The target is 6,7-dimethyl-8-ribityllumazine synthase from Pentapetalae.

Target sequence: MFSCDSCGLFSLTNFIWGQHKVVARFNEIVTKQLLEGALETFKKYSVREEDIDVVWVPGSFEIGVVADRLGRSRNYHAVLCIGAVIRGDTSHYEAVANTAASGVFSAGLNSGVPCIFGVLTCDNMEQALNRAGGKSGNKGAEAAVTAIEMASLFEHHLK

Starting minibinder: MKYYFELPGVEDDKRLKALILMYLRSFFADDDLSESDFEALAEMFQEIVGEHFPDVRISITPED

Co-folded model of the target and the binder:
Amino acid sequence: MFSCDSCGLFSLTNFIWGQHKVVARFNEIVTKQLLEGALETFKKYSVREEDIDVVWVPGSFEIGVVADRLGRSRNYHAVLCIGAVIRGDTSHYEAVANTAASGVFSAGLNSGVPCIFGVLTCDNMEQALNRAGGKSGNKGAEAAVTAIEMASLFEHHLK
Amino acid sequence: MKYYFELPGVEDDKRLKALILMYLRSFFADDDLSESDFEALAEMFQEIVGEHFPDVRISITPED
């Protein structure tokens, strides 16, 4: 039904880092698994490896700005934003999670390109691991399916 | 989805409607969303849509 062979490029925006050393180390483990799930999904749906650009960003605050630039470039059928924000004892969790959500949302509205929010926002590492390829599936893989569906929808059904 | 959404004003832009529906599903489909997190997300969602499209009105209300 969908096709990624016409001139489709998928961009993955990934960030490794939270604002605390412990969170950043756990986030890197989670983010890598999310990315692997997304890449496996793209392969399953015959998205060519050369049509996928992976861009690493320093952290959650940067994901929206980078997604906006990638969307505005018109080089991509979709921008998949992958990351993890794990709640701590600080007020920074809410600011980071909300900035990531609003940034990706604004990037999609500004660019007119689907910018998929595949950022985990979790209370603890156990929840994050369960949603990054554990008991609750893989949020990165789910977001990749959404990216493929939206790219196909825009390319083939909504002109 | 446990919440009602109304999107008057976007009927003519099918791509915009699809984007807004995608984000609604992304932000509000989580079954473990706390009441305070829901209110914060709904406020953020409405503000961003209003900023980009002043003539669009978004209504996000909890199911009963």
């Amino acid at each position: 039904m969908f096709s990624c062979d016409s001139c489709g490029l998928f961009s993955l925006t990934n960030f490794i880092w939270g604002q605390h050393k412990v969170v950043a180390r756990f986030n890197e483990i989670v983010t890598k698994q999310l990315l692997e799930g997304a890449l496996e999904t793209f392969k399953k749906y015959s998205v060519r490896e050369e049509d996928i650009d992976v861009v690493w960003v320093p952290g959650s605050f940067e994901i929206g700005v980078v997604a906006d630039r990638l969307g505005r470039s018109r080089n991509y059928h979709a921008v998949l934003c992958i990351g993890a924000v794990i709640r701590g004892d600080t007020s920074h969790y809410e600011a980071v999670a909300n900035t990531a959500a609003s940034g990706v949302f604004s990037a999609g509205l500004n660019s007119g390109v689907p910018c998929i929010f595949g950022v985990l926002t979790c209370d603890n590492m156990e929840q994050a691991l369960n949603r990054a390829g554990g008991k609750s599936g893989n949020k990165g893989a789910e977001a990749a399916v959404t990216a493929i569906e939206m790219a196909s929808l825009f390319e083939h059904h909504l002109k | 989805m446990k919440y009602y959404f109304e999107l008057p004003g976007v009927e003519d832009d099918k791509r915009l409607k699809a984007l807004i529906l995608m984000y609604l599903r992304s932000f509000f489909a989580d079954d473990d969303l706390s009441e305070s997190d829901f209110e914060a997300l709904a406020e953020m969602f409405q503000e961003i849509v209003g900023e980009h499209f002043p003539d669009v009105r978004i209504s996000i209300t909890p199911e009963d």

All structures and binding outcomes here are computed, and none has been tested by experiment.

## Design 1

The binder takes D37->E, A40->F and H52->Y. D37 forms a salt bridge with target R87, A40 makes no lasting contact, and H52 lies against target S106 and L109 and hydrogen-bonds to N110. These substitutions are expected to raise affinity, and the design becomes the current lead.

The binder settles into a new position. F40 covers target Y93, E94 and A97, Y52 rests on F105 and L109, and E37 pairs with R131, though near the acidic D123. Added aromatic packing may explain the gain, but no substitution is tested alone.

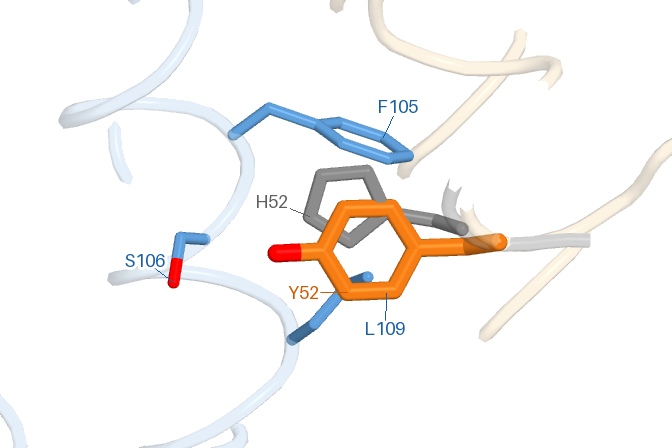
H52->Y beside target F105, S106 and L109, with the old binder overlaid on the new pose, the old side chain gray, the new one orange and target residues blue. Only one of the repeated predictions is pictured each time, with dashes for its possible hydrogen bonds; a bond that most other predictions lack is treated as absent in the text.

## Design 2

The substitutions are A18->L, F27->Y and D32->E. Binder A18 grazes the target around M150, F27 sits against A101 and F117, and loop residue D32 bonds to R131 and S136. Together they are predicted to compromise affinity severely.

L18 reaches target M150, L153 and L158, but Y27 loses A101 and E32 loses the salt bridge to R131. A hydroxyl may be unwelcome in the nonpolar site around position 27.

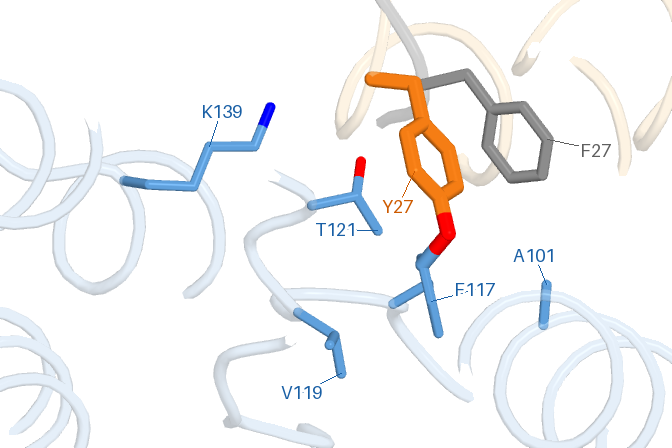
F27->Y with target A101, F117, V119, T121 and K139.

## Design 3

D32->T and E47->L replace the binder's salt bridge to target R131 and its hydrogen bond to N98. For this variant, the interface is modelled to bind worse.

T32 still hydrogen-bonds to target R131 but has no charge, and L47 only brushes N98. Binder D30 also switches from target K139 to R131. Weaker polar pairing is a plausible cause.

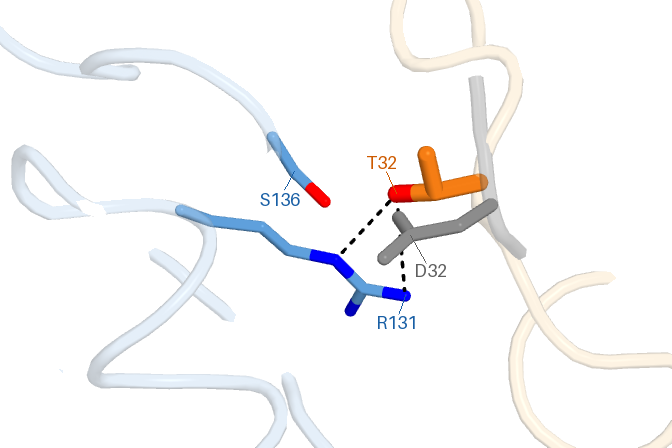
D32->T with target R131 and S136.

## Design 4

F27->Y returns, now with D30->S. Binder F27 touches target A101 and F117, while D30 lies along R131 and pairs with K139, close to E142. The pair is expected to lower affinity sharply.

Y27 keeps both partners this time, but S30 hardly reaches the target and the K139 salt bridge is gone. That loss, the ring's added hydroxyl or both could be responsible.

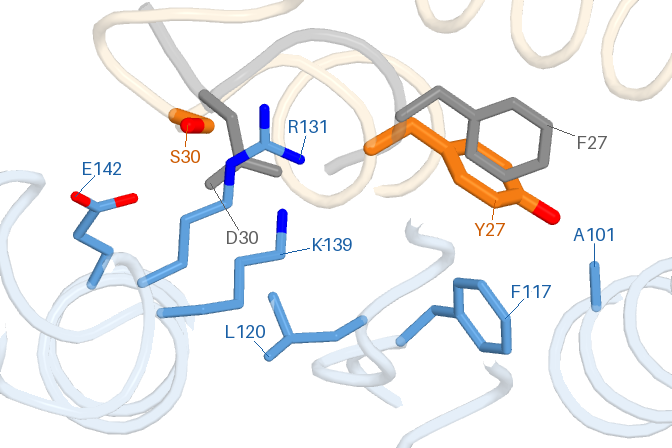
F27->Y and D30->S with target A101, F117, R131, K139 and E142.

## Design 5

The binder takes F5->Y and R15->K. F5, on a strand, is off the interface, and R15, in helix 1, hydrogen-bonds to the backbone of target F154, L158 and K159. The substitutions are predicted to boost affinity, and both carry forward in the current lead.

Y5 stays clear of the target, and K15 leans on F154 without arginine's hydrogen bonds. The contacts do not explain the gain.

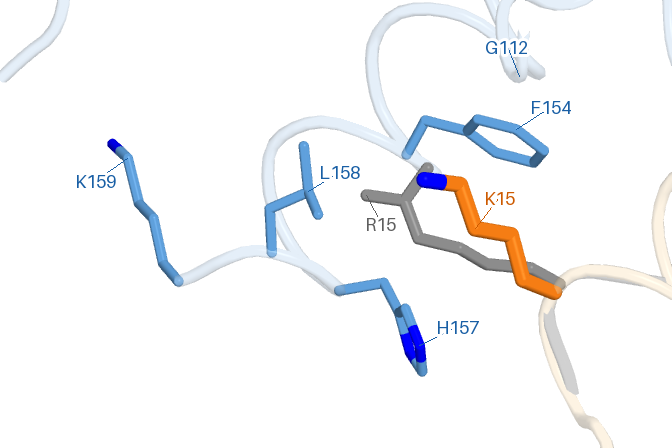
R15->K with target F154, H157, L158 and K159.

## Design 6

The substitutions are L33->Y, V49->I and F53->N. Binder L33 skims target R131, V49 touches F105, and F53 covers F105 and L109. This variant is modelled to bind much worse.

The binder moves on the target. I49 keeps F105, but neither Y33 nor N53 holds a contact. A small polar residue at 53 probably leaves the hydrophobic F105 and L109 patch poorly covered.

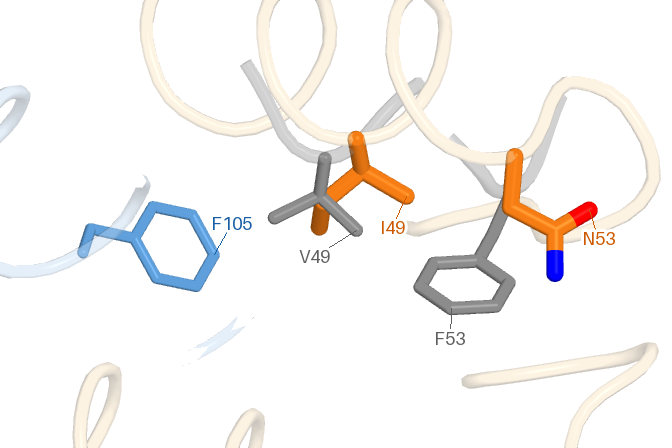
V49->I and F53->N with target F105, the old binder overlaid on the new pose.

## Design 7

This design combines M22->A, Y52->W and F53->M. Binder M22 lies across target I116, T146 and M150, while Y52 and F53 share F105 and L109. Affinity is expected to fall steeply.

A22 retains only target M150. W52 and M53 keep both partners, and W52 adds S106 and a hydrogen bond to S102. The space vacated by M22 or an altered fit over F105 may be costly, but the contacts do not settle which.

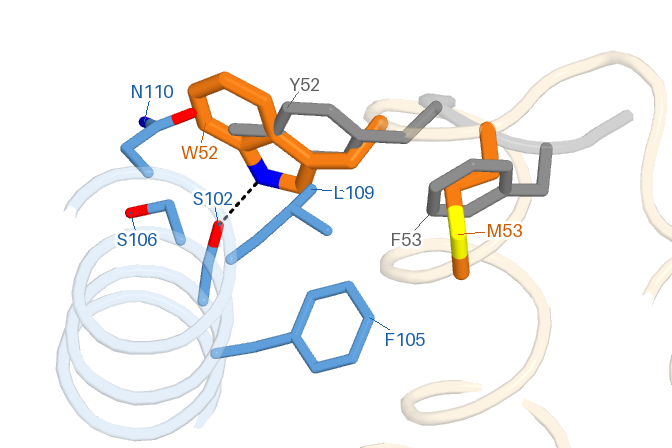
Y52->W and F53->M with target S102, F105, S106, L109 and N110.

## Design 8

M22->A comes with Y23->M and S26->M, all in helix 1. Binder M22 touches target I116, T146 and M150. Y23 meets A101, F105 and F117 and hydrogen-bonds to the A101 backbone, while S26 touches F117. The combination is predicted to boost affinity, and all of it passes into the current lead.

A22 keeps target M150 and M23 keeps F105. M26 spreads over I116, F117, K139, E142, A143 and T146, preserving the backbone hydrogen bond to K139. It takes over surface that M22 covered, which may be why A22 is accommodated here and was part of a loss in design 7.

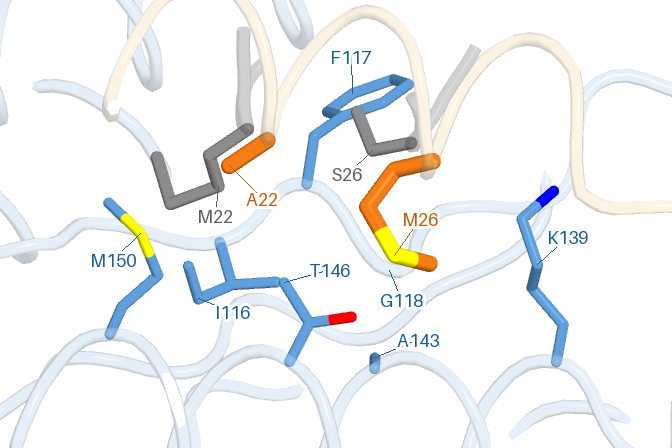
S26->M and M22->A with target I116, F117, K139, A143, T146 and M150.

## Design 9

The binder takes K14->P, R25->K and S36->R. K14 touches target L158, R25 bonds to T146 and E149, and S36 has no regular partner. The modelled interface binds about the same, and the current lead stays.

P14 keeps target L158, and K25 keeps both bonds and adds a salt bridge to E142. R36 pairs with D123 but approaches the positive R87, so attraction and repulsion may cancel.

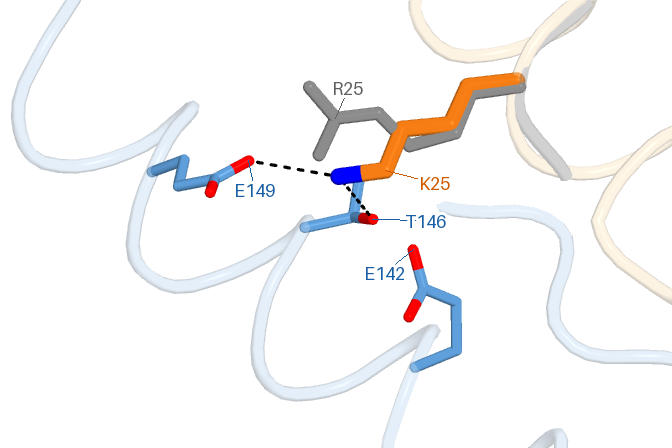
R25->K with target E142, T146 and E149.

## Design 10

The substitutions are A18->L, E47->K and F53->P. Binder A18 touches target M150, E47 hydrogen-bonds to N98, and F53 covers F105 and L109. They are expected to lower affinity greatly.

L18 adds target L153, F154 and L158, but K47 and P53 disengage. The lost hydrogen bond and aromatic cover likely outweigh any new packing, and L18 may itself be too bulky.

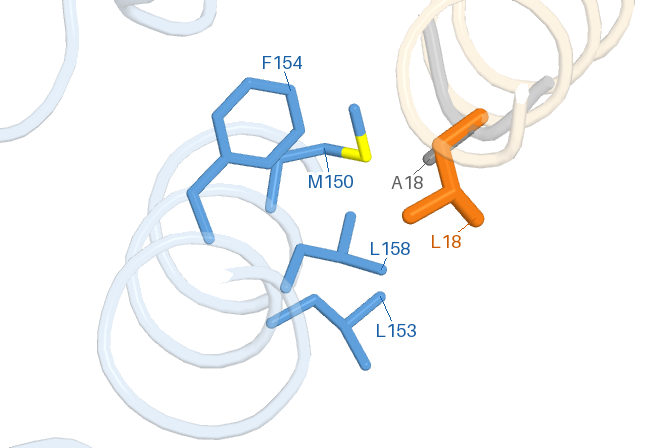
A18->L with target M150, L153, F154 and L158.

## Design 11

This design carries M26->W, F40->N and L41->S. Binder M26 sits between target F117 and T146, F40 covers Y93, E94 and A97, and L41 grazes T121. The set is predicted to compromise affinity badly.

W26 moves toward target G118, V119 and L120, giving up I116, E142 and T146. N40 trades packing for hydrogen bonds to R87 and Y93, and S41 makes no contact. The rigid indole may fit less well than methionine, and both helix 2 changes remove hydrophobic bulk.

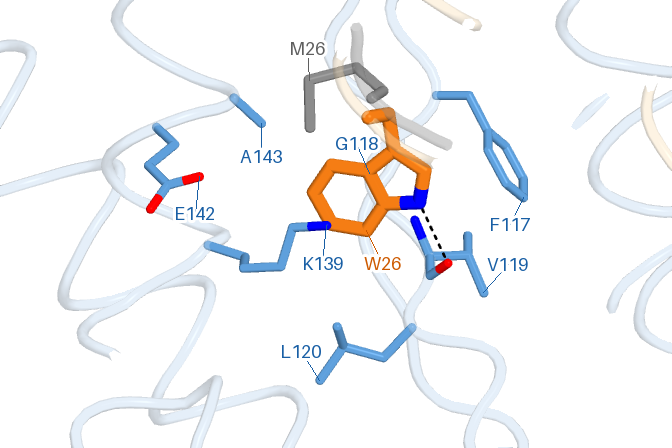
M26->W with target F117, G118, V119, L120, K139 and A143.

## Design 12

The binder takes L19->Y, E47->A and V49->H. L19 touches target L109 and F154, E47 bonds to N98, and V49 meets F105. The variant is computed to bind far worse.

Y19 hydrogen-bonds to the backbone of target V104, F105 and C115 but leaves F154. A47 and H49 both lose touch with the target. The new bonds apparently cannot make up for a loosened helix 2.

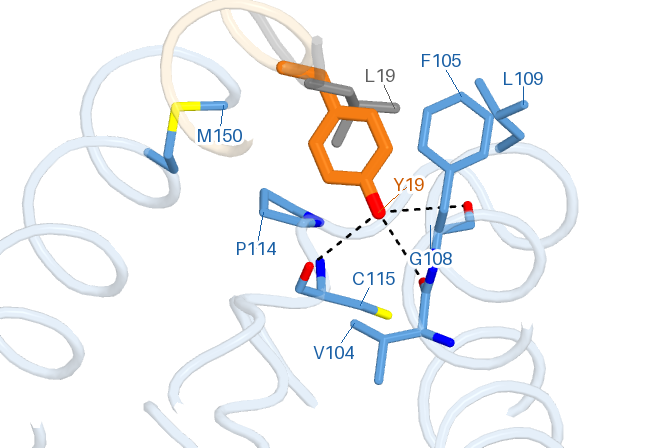
L19->Y with target V104, F105, G108, L109, C115 and M150.

## Design 13

The substitutions are L19->M and D30->E. Binder L19 lies against target L109 and F154, and D30 touches R131 and pairs with K139. They are expected to leave affinity intact, and the current lead is unchanged.

M19 keeps target F154 and exchanges L109 for G108, while E30 preserves the salt bridge. Each retains its predecessor's chemistry, which probably explains the tolerance.

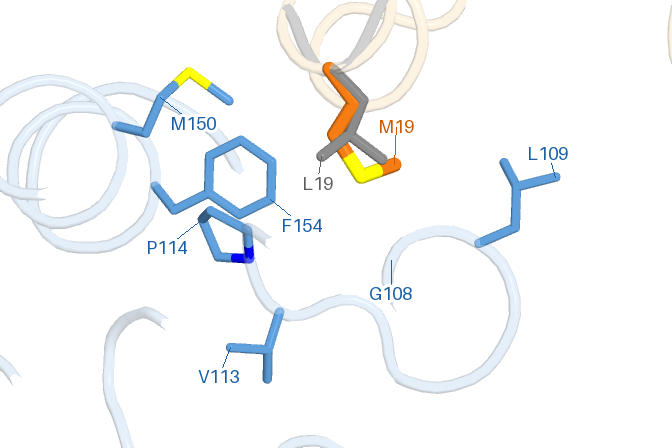
L19->M with target G108, L109, M150 and F154.

## Design 14

This design combines A22->W, F27->M and F53->I. Binder A22 touches target M150, F27 meets A101 and F117, and F53 covers F105 and L109. Predicted affinity suffers a large drop.

W22 adds target T146 and E149, but binder R25 loses its hydrogen bond to T146 and M26 loses E142, which suggests crowding. M27 keeps only F117 and I53 falls out of contact, so hydrophobicity alone may not replace these rings.

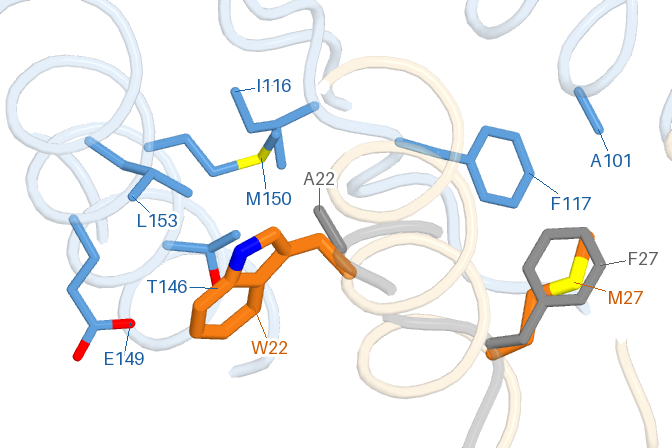
A22->W and F27->M with target A101, F117, T146, E149 and M150.

## Design 15

R25->K and S36->R recur, with K14 retained. Binder R25 bonds to target T146 and E149, and S36 has no lasting contact. The interface is modelled to bind about as well as that of the current lead, which stays.

K25 preserves both bonds, and R36 again sits between target D123 and R87, likely for no net benefit. Comparison with design 9 suggests that K14->P matters little.

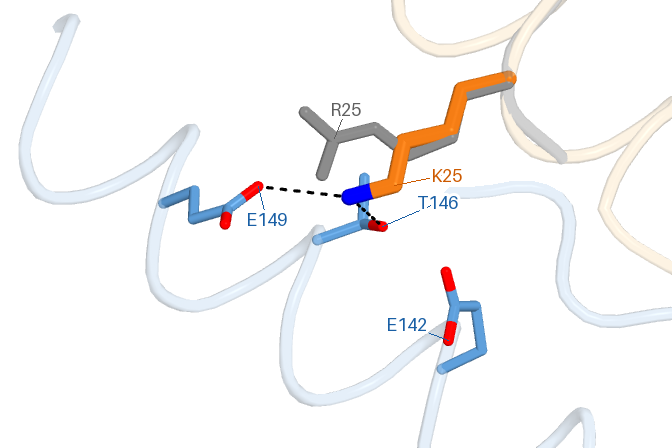
R25->K with target E142, T146 and E149.

## Design 16

The binder takes K14->E, L16->W and D30->L. K14 touches target L158, L16 just reaches L109, and D30 pairs with K139. These substitutions are expected to lower affinity substantially.

E14 keeps target L158. W16 contacts G108, L109, G112 and F154, apparently displacing binder L19 from L109 and F154, while M23 loses F105. L30 cannot form the salt bridge. Either disruption could account for the decline.

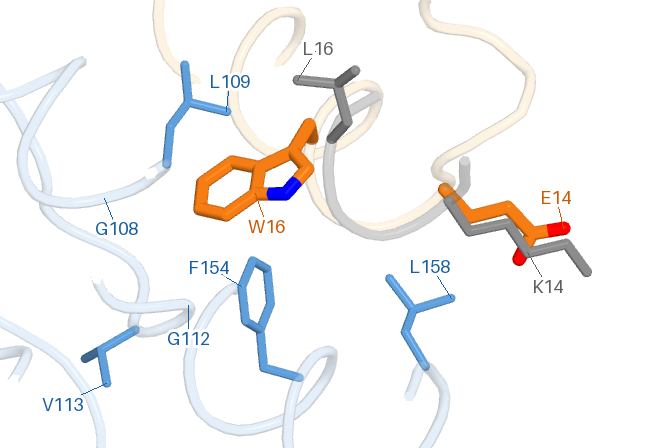
L16->W and K14->E with target G108, L109, G112, F154 and L158.

## Design 17

The substitutions are D30->S, D32->M and F40->W. Binder D30 pairs with target K139, D32 bonds to R131 and S136, and F40 covers Y93, E94 and A97. They are predicted to compromise affinity heavily.

S30 and M32 only brush target R131, and W40 loses Y93. Removing both of these acids from a loop that faces basic residues is the likeliest cause.

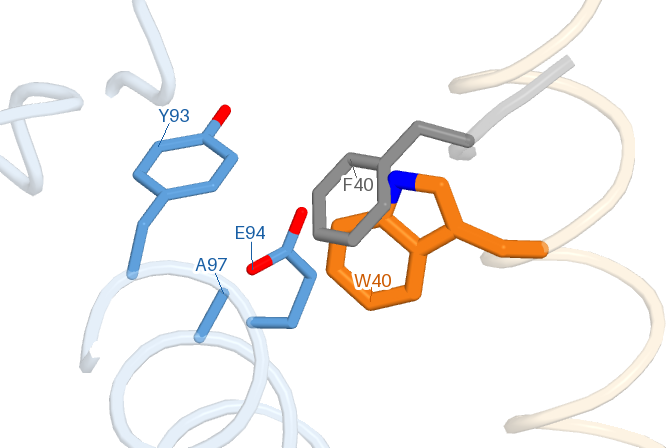
F40->W with target Y93, E94 and A97.

## What this target wants

Design 8 is the best overall, with a confidently modelled interface and much better predicted binding than the start. It carries F5->Y, R15->K, M22->A, Y23->M, S26->M, D37->E, A40->F and H52->Y.

Final sequence: MKYYYELPGVEDDKKLKALILAMLRMFFADDDLSESEFEFLAEMFQEIVGEYFPDVRISITPED

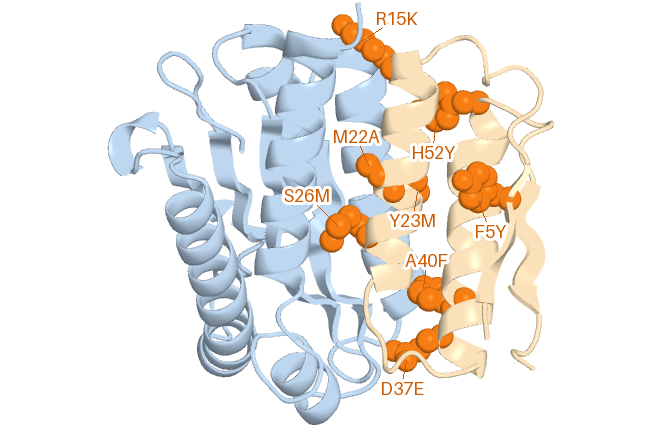
The final complex, with the target pale blue, the binder pale orange and side chains that differ from the start as orange spheres.

Because substitutions came in groups, preferences at single positions are inferences. The predictions favor hydrophobic cover over target F105 and L109, supplied by binder L19, I20, M23, I48, V49, Y52 and F53. Methionine is tolerated at 19, but every design replacing F53 fares much worse. They also favor phenylalanine at binder 27, against target A101 and F117, and at 40, against Y93, E94 and A97. A flexible methionine at binder 26, paired with a small residue at 22, suits the surface from target I116 to T146.

Around this core, the predictions favor complementary polar groups: an acid at binder 30 for target K139, aspartate at 32 for R131 and S136, glutamate at 47 for N98, and arginine or lysine at 25 for T146 and E149.

They disfavor removing the loop's negative charges, placing tyrosine at binder 27, and adding bulk in helix 1 with leucine at 18, tyrosine at 19 or tryptophan at 16, 22 or 26. These larger residues often gain contacts of their own, yet the designs carrying them lose established contacts elsewhere and are predicted to bind worse.